Interviewer: The target is an Arf-GAP domain-containing protein from rosids, possibly just one domain of it. Where does the binder, an antibody Fv, sit?

Designer: On a helix and its neighbouring loops, where hydrophobic side chains lie beside an aspartate. All structures and changes in binding here are computed predictions, unconfirmed by measurement.

Interviewer: The target sequence is: MNEKASVTKELNARHRKIIEGLLKLPENRECADCKAKGPRWASVNLGIFICMQCSGIHRSLGVHISKVRSATLDTWLPEQVAFIQCKLFVRS

The starting antibody is: VH: QVELVQSGAEVKKPGESLKISCKGSGYTFTNSIFGWVRQAPGKGLEWMGIIYPKYGIIRYSPSFQGQVTISADKSISTAYLQWSSLKASDTAMYYCARIGFSPSEGRKVYWGQGTLVTVSS VL: DIALTQPASVSGSPGQSITISCTGTSSDDVDFDLVSWYQQHPGKAPKLMIYEATKRPSGVSNRFSGSKSGNTASLTISGLQAEDEADYYCSSPDRSVGTHVFGGGTKLTVL

Numbering is sequential along each chain. Binder residues are marked VH or VL; the others are the target's.

VH Tyr52, in CDR-H2, hydrogen-bonds to Asp33 and rests against Leu61. What is the expected outcome of VH tyrosine 52 to leucine?

Designer: Probably unchanged binding, so the start remains the running best. Leucine meets Ile65, while VL His100 picks up Leu61, perhaps offsetting the lost hydrogen bond.

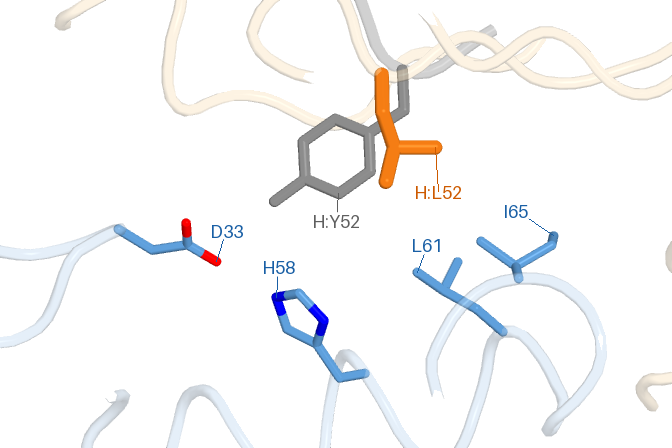
VH tyrosine 52 (gray) to leucine (orange), with target Asp33, His58, Leu61 and Ile65 (blue). Dashes in these pictures mark polar contacts in a single prediction; the text follows the consensus of the predictions, so the two can differ.

Interviewer: VH Ile50 grazes Leu61 and Ile65; VL Arg95 grazes Gly62 and His64. Does VH isoleucine 50 to leucine, with VL arginine 95 to leucine, hold the target more firmly?

Designer: No, less firmly in the prediction. No reliable pose emerges, and neither substitution can be blamed alone.

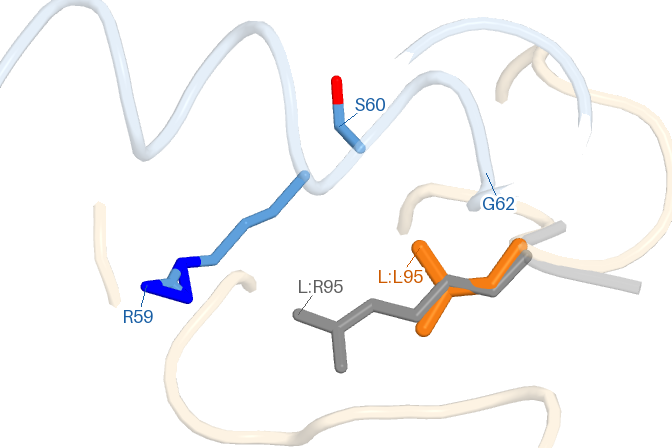
VL arginine 95 to leucine, with target Arg59, Ser60 and Gly62.

Interviewer: VH Tyr55 hydrogen-bonds to Asp33 and lies against Leu46 and Ile48. Does VH tyrosine 55 to phenylalanine weaken the interaction?

Designer: Yes, it is predicted to. The new contacts are uncertain, but only the hydroxyl is removed, suggesting its bond to Asp33 matters.

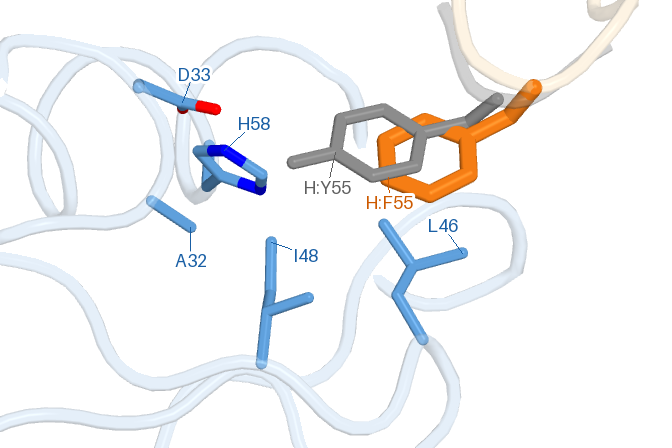
VH tyrosine 55 to phenylalanine, with target Asp33, Leu46 and Ile48.

Interviewer: VH Arg59 contacts Ile65; VH Arg107, in CDR-H3, contacts Ile57 and hydrogen-bonds to the Gly56 backbone. Does VH arginine 59 to phenylalanine, with VH arginine 107 to leucine, reduce affinity?

Designer: Yes, predicted affinity falls. Leucine cannot make that side-chain hydrogen bond, but with two substitutions and no dependable pose, the cause stays open.

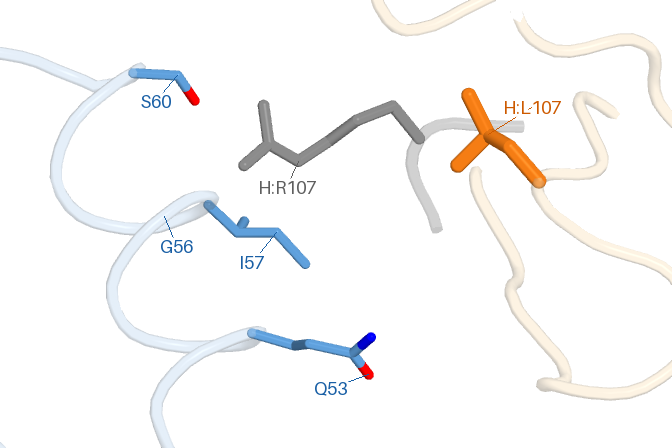
VH arginine 107 to leucine, overlaid on the earlier pose, with target Gly56 and Ile57.

Interviewer: VL Arg95, in CDR-L3, only brushes Gly62 and His64. Does VL arginine 95 to phenylalanine bring stronger binding?

Designer: No, computed binding weakens. This candidate cannot be placed confidently, and those faint contacts don't explain the loss.

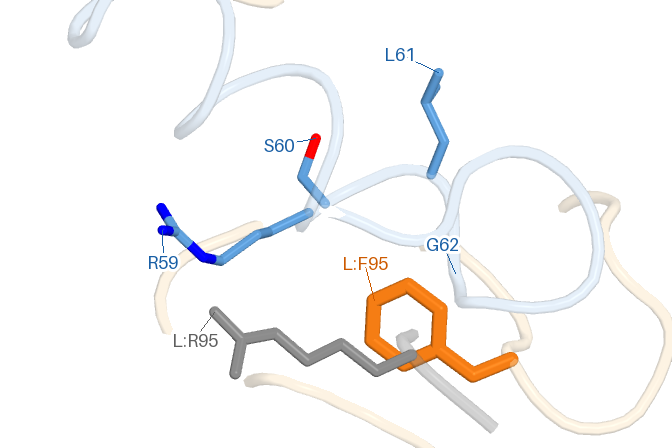
VL arginine 95 to phenylalanine, with target Arg59, Ser60, Leu61 and Gly62.

Interviewer: In the same loop, VL Gly98 skims Leu61, Gly62, His64 and Ile65. VL glycine 98 to aspartate: keep or toss?

Designer: Keep; predicted binding improves greatly, making this the running best. Aspartate lies against His64 and hydrogen-bonds to it through its own backbone. Elsewhere, VH Asn31 bonds to the Asp33 backbone, and VH Tyr52 gains packing and a hydrogen bond with His58. Anchoring this loop may settle the whole interface.

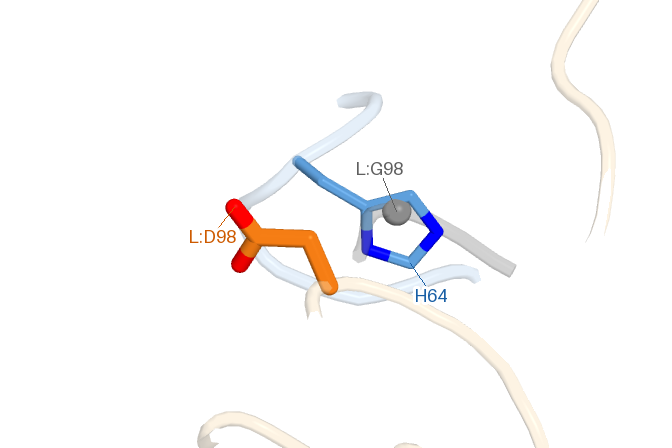
VL glycine 98 to aspartate, overlaid in the variant's pose, with target His64.

Interviewer: VH Arg107 still holds the Gly56 backbone and touches Ile57. What is expected from VH arginine 107 to tyrosine?

Designer: Probably much diminished binding. Tyrosine keeps Ile57 but loses the Gly56 bond, and VH Tyr52 loses its bond to His58. Arginine's long, flexible donor may reach the backbone better than a rigid ring.

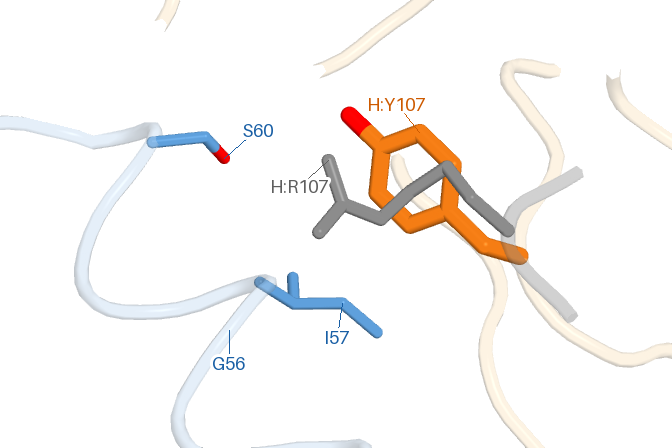
VH arginine 107 to tyrosine, with target Gly56, Ile57 and Ser60.

Interviewer: Nearby, VH Pro103 rests on Cys34. Does VH proline 103 to glycine, with VH arginine 107 to leucine, leave the target bound more firmly?

Designer: No, less firmly, as modelled. Glycine only grazes Cys34 and Gln53, leucine keeps Ile57 without the Gly56 bond, and VL Asp98 loses its His64 bond. Either substitution could loosen CDR-H3.

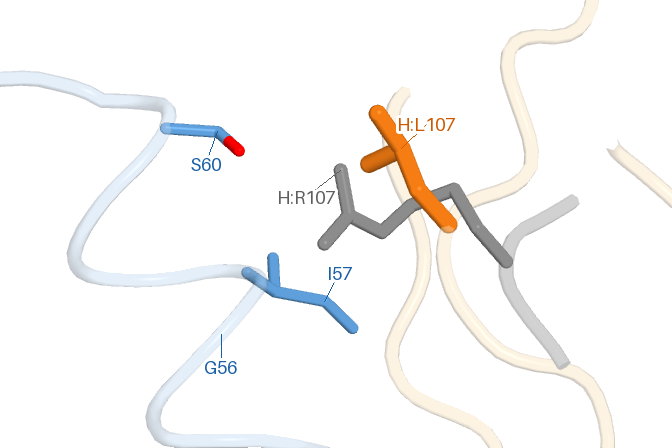
VH arginine 107 to leucine, with target Gly56, Ile57 and Ser60.

Interviewer: VH Glu105 has no lasting target contact. Does VH glutamate 105 to aspartate weaken the interaction?

Designer: No, the predicted interaction is essentially unaffected, presumably because aspartate keeps the charge and also makes no steady contact. Glutamate stays.

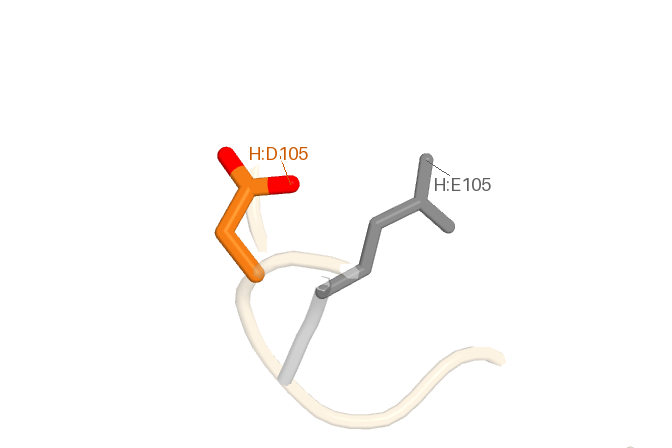
VH glutamate 105 to aspartate, with no target residue close enough to draw.

Interviewer: VL Asp98 touches His64 and bonds to it. Does VL aspartate 98 to tyrosine reduce affinity?

Designer: Yes, computed affinity drops sharply. There is no trustworthy pose, but tyrosine has the same backbone groups, so its bulk or the lost charge may be responsible.

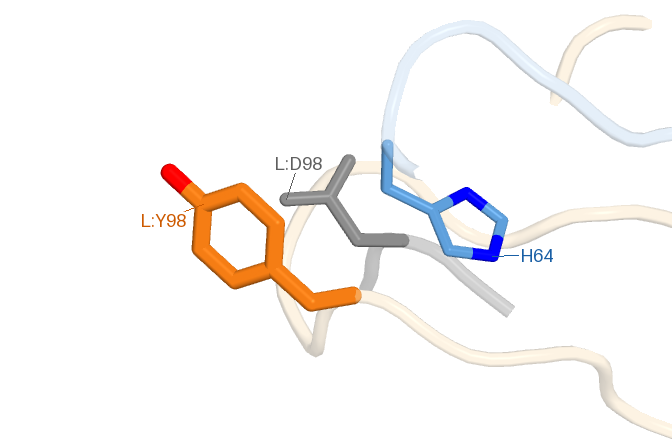
VL aspartate 98 to tyrosine, with target His64.

Interviewer: VH Pro103 meets Cys34, and VH Arg107 meets Gly56 and Ile57. Does VH proline 103 to tryptophan, with VH arginine 107 to serine, strengthen binding?

Designer: No, predicted binding is far weaker, and the pose is uncertain. Tryptophan might crowd Cys34, or serine fall short of Gly56; their effects can't be separated.

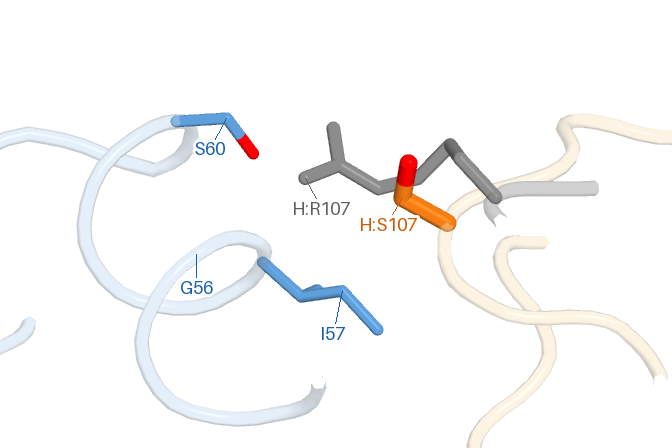
VH arginine 107 to serine, with target Gly56, Ile57 and Ser60.

Interviewer: VH Ile33, in CDR-H1, sits against Leu61. VH isoleucine 33 to leucine: keep or toss?

Designer: Toss; modelled binding worsens greatly. Leucine still touches Leu61, but VH Asn31 and VH Phe101 lose their Asp33 contacts, and VH Tyr52 its His58 bond. The different branching may displace neighbouring residues.

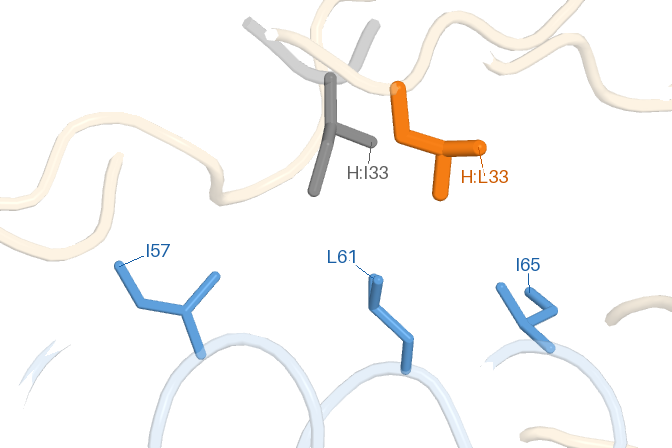
VH isoleucine 33 to leucine, with target Ile57, Leu61 and Ile65.

Interviewer: VH Arg59 now contacts His64 and Ile65, while VH Gly100 brushes Ile57. What is expected from VH arginine 59 to glutamate with VH glycine 100 to alanine?

Designer: Probably improved binding, and both join the running best. Glutamate keeps only Ile65, and alanine still just brushes Ile57, so contacts don't explain the gain. Charge reversal or a stiffer loop might help, but neither is tested alone.

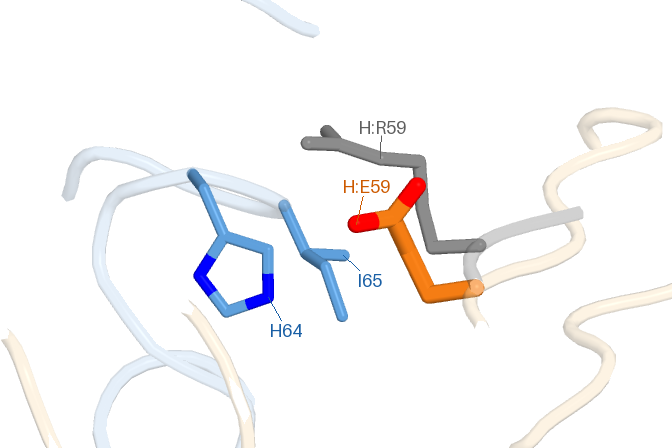
VH arginine 59 to glutamate, with target His64 and Ile65.

Interviewer: VH Tyr52 hydrogen-bonds to Asp33 and His58 and presses against His58 and Leu61. Does VH tyrosine 52 to phenylalanine hold the target more firmly?

Designer: Yes, more firmly by prediction, and this candidate becomes the running best. The ring keeps its packing without those bonds. VH Lys54 gains a salt bridge to Asp33, and VH Tyr55 settles against Asp33 and Leu46. Removing the hydroxyl may give these neighbours better access.

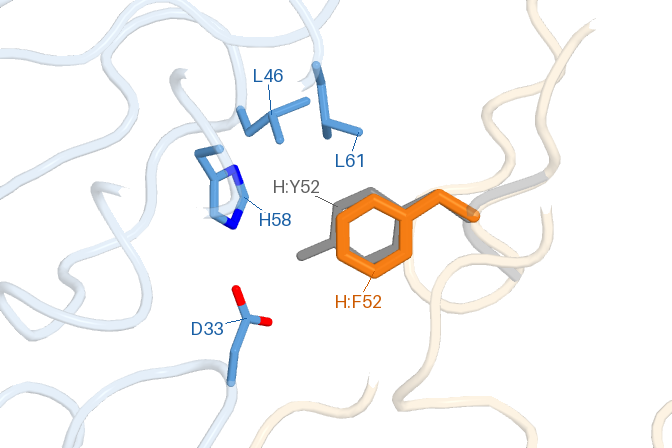
VH tyrosine 52 to phenylalanine, with target Asp33, Leu46, His58 and Leu61.

Interviewer: The backbone of VH Ser104 hydrogen-bonds to Gln53. Does VH serine 104 to asparagine weaken the interaction?

Designer: No, computed binding is about the same, so serine stays. Asparagine hardly reaches Gln53, but the VH Glu105 backbone takes up a bond to it, probably compensating.

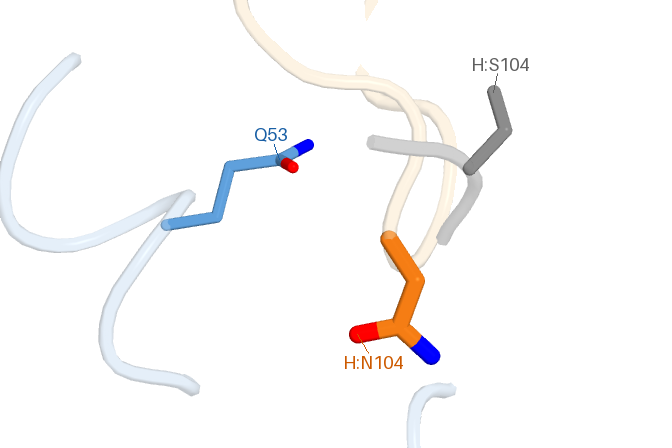
VH serine 104 to asparagine, with target Gln53.

Interviewer: VH Lys54 bonds to the Ala32 backbone and pairs with Asp33. Does VH lysine 54 to histidine reduce affinity?

Designer: Yes, it is expected to. Histidine makes no steady contact, and VH Tyr55 loses its packing against Asp33. New contacts from VH Asn31 to Asp33 and VH Phe101 to Cys34 apparently cannot replace lysine's reach and charge.

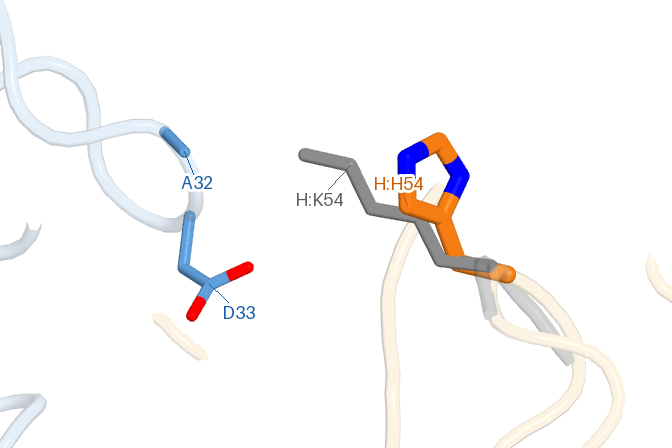
VH lysine 54 to histidine, with target Ala32 and Asp33.

Interviewer: VH Asn31 bonds to the Asp33 backbone; VH Phe52 covers His58 and Leu61. Does VH asparagine 31 to tyrosine, with VH phenylalanine 52 to asparagine, bring stronger binding?

Designer: No, predicted binding weakens greatly, with no reliable pose. Losing either the small polar partner or the hydrophobic ring could contribute.

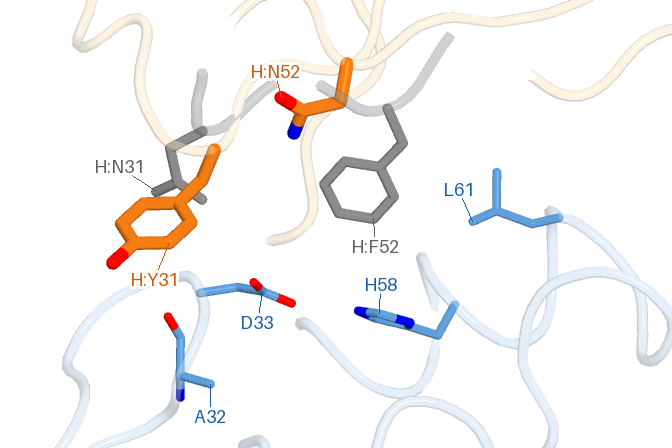
VH asparagine 31 to tyrosine and VH phenylalanine 52 to asparagine, overlaid on the earlier pose, with target Ala32, Asp33, His58 and Leu61.

Interviewer: Which candidate is best overall?

Designer: The one carrying VL Asp98, VH Glu59, VH Ala100 and VH Phe52. Its interface is confidently modelled, and its predicted binding is far better than the start's.

Its sequence is: VH: QVELVQSGAEVKKPGESLKISCKGSGYTFTNSIFGWVRQAPGKGLEWMGIIFPKYGIIEYSPSFQGQVTISADKSISTAYLQWSSLKASDTAMYYCARIAFSPSEGRKVYWGQGTLVTVSS VL: DIALTQPASVSGSPGQSITISCTGTSSDDVDFDLVSWYQQHPGKAPKLMIYEATKRPSGVSNRFSGSKSGNTASLTISGLQAEDEADYYCSSPDRSVDTHVFGGGTKLTVL

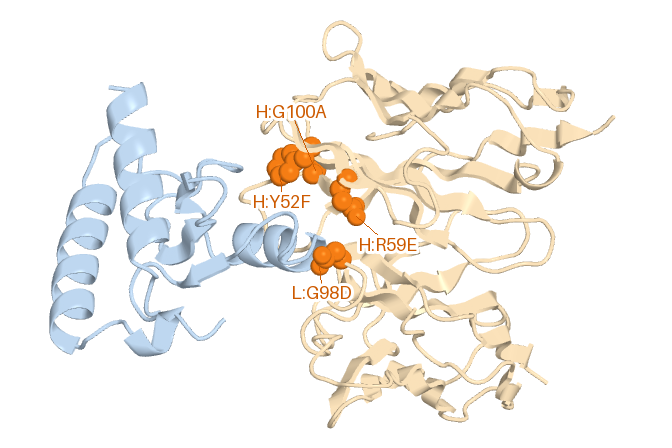
The final complex, target pale blue and binder pale orange, with side chains that differ from the start as orange spheres.

Interviewer: What does this target want from a binder?

Designer: The predictions favor closely fitting hydrophobic groups along the helix: VH Ile33 on Leu61, VH Phe52 on His58 and Leu61, and VH Phe101 on Ile57 and His58. Around Asp33 they favor a long cation and hydrogen-bond donors, supplied by VH Lys54, VH Tyr55 and VH Asn31. Hydroxyls need judging individually, since VH 55 does better with one and VH 52 without.

Beside His64, they prefer aspartate at VL 98 to glycine or tyrosine. In CDR-H3, backbone bonds hold Gln53, and arginine is preferred at VH 107, although the final model shows only its Ile57 packing. VH Glu59 and VH Ala100 are supported only as a pair.

They argue against leucine at VH 33, histidine at VH 54, and the aromatic replacements at VH 107, VL 95 and VL 98.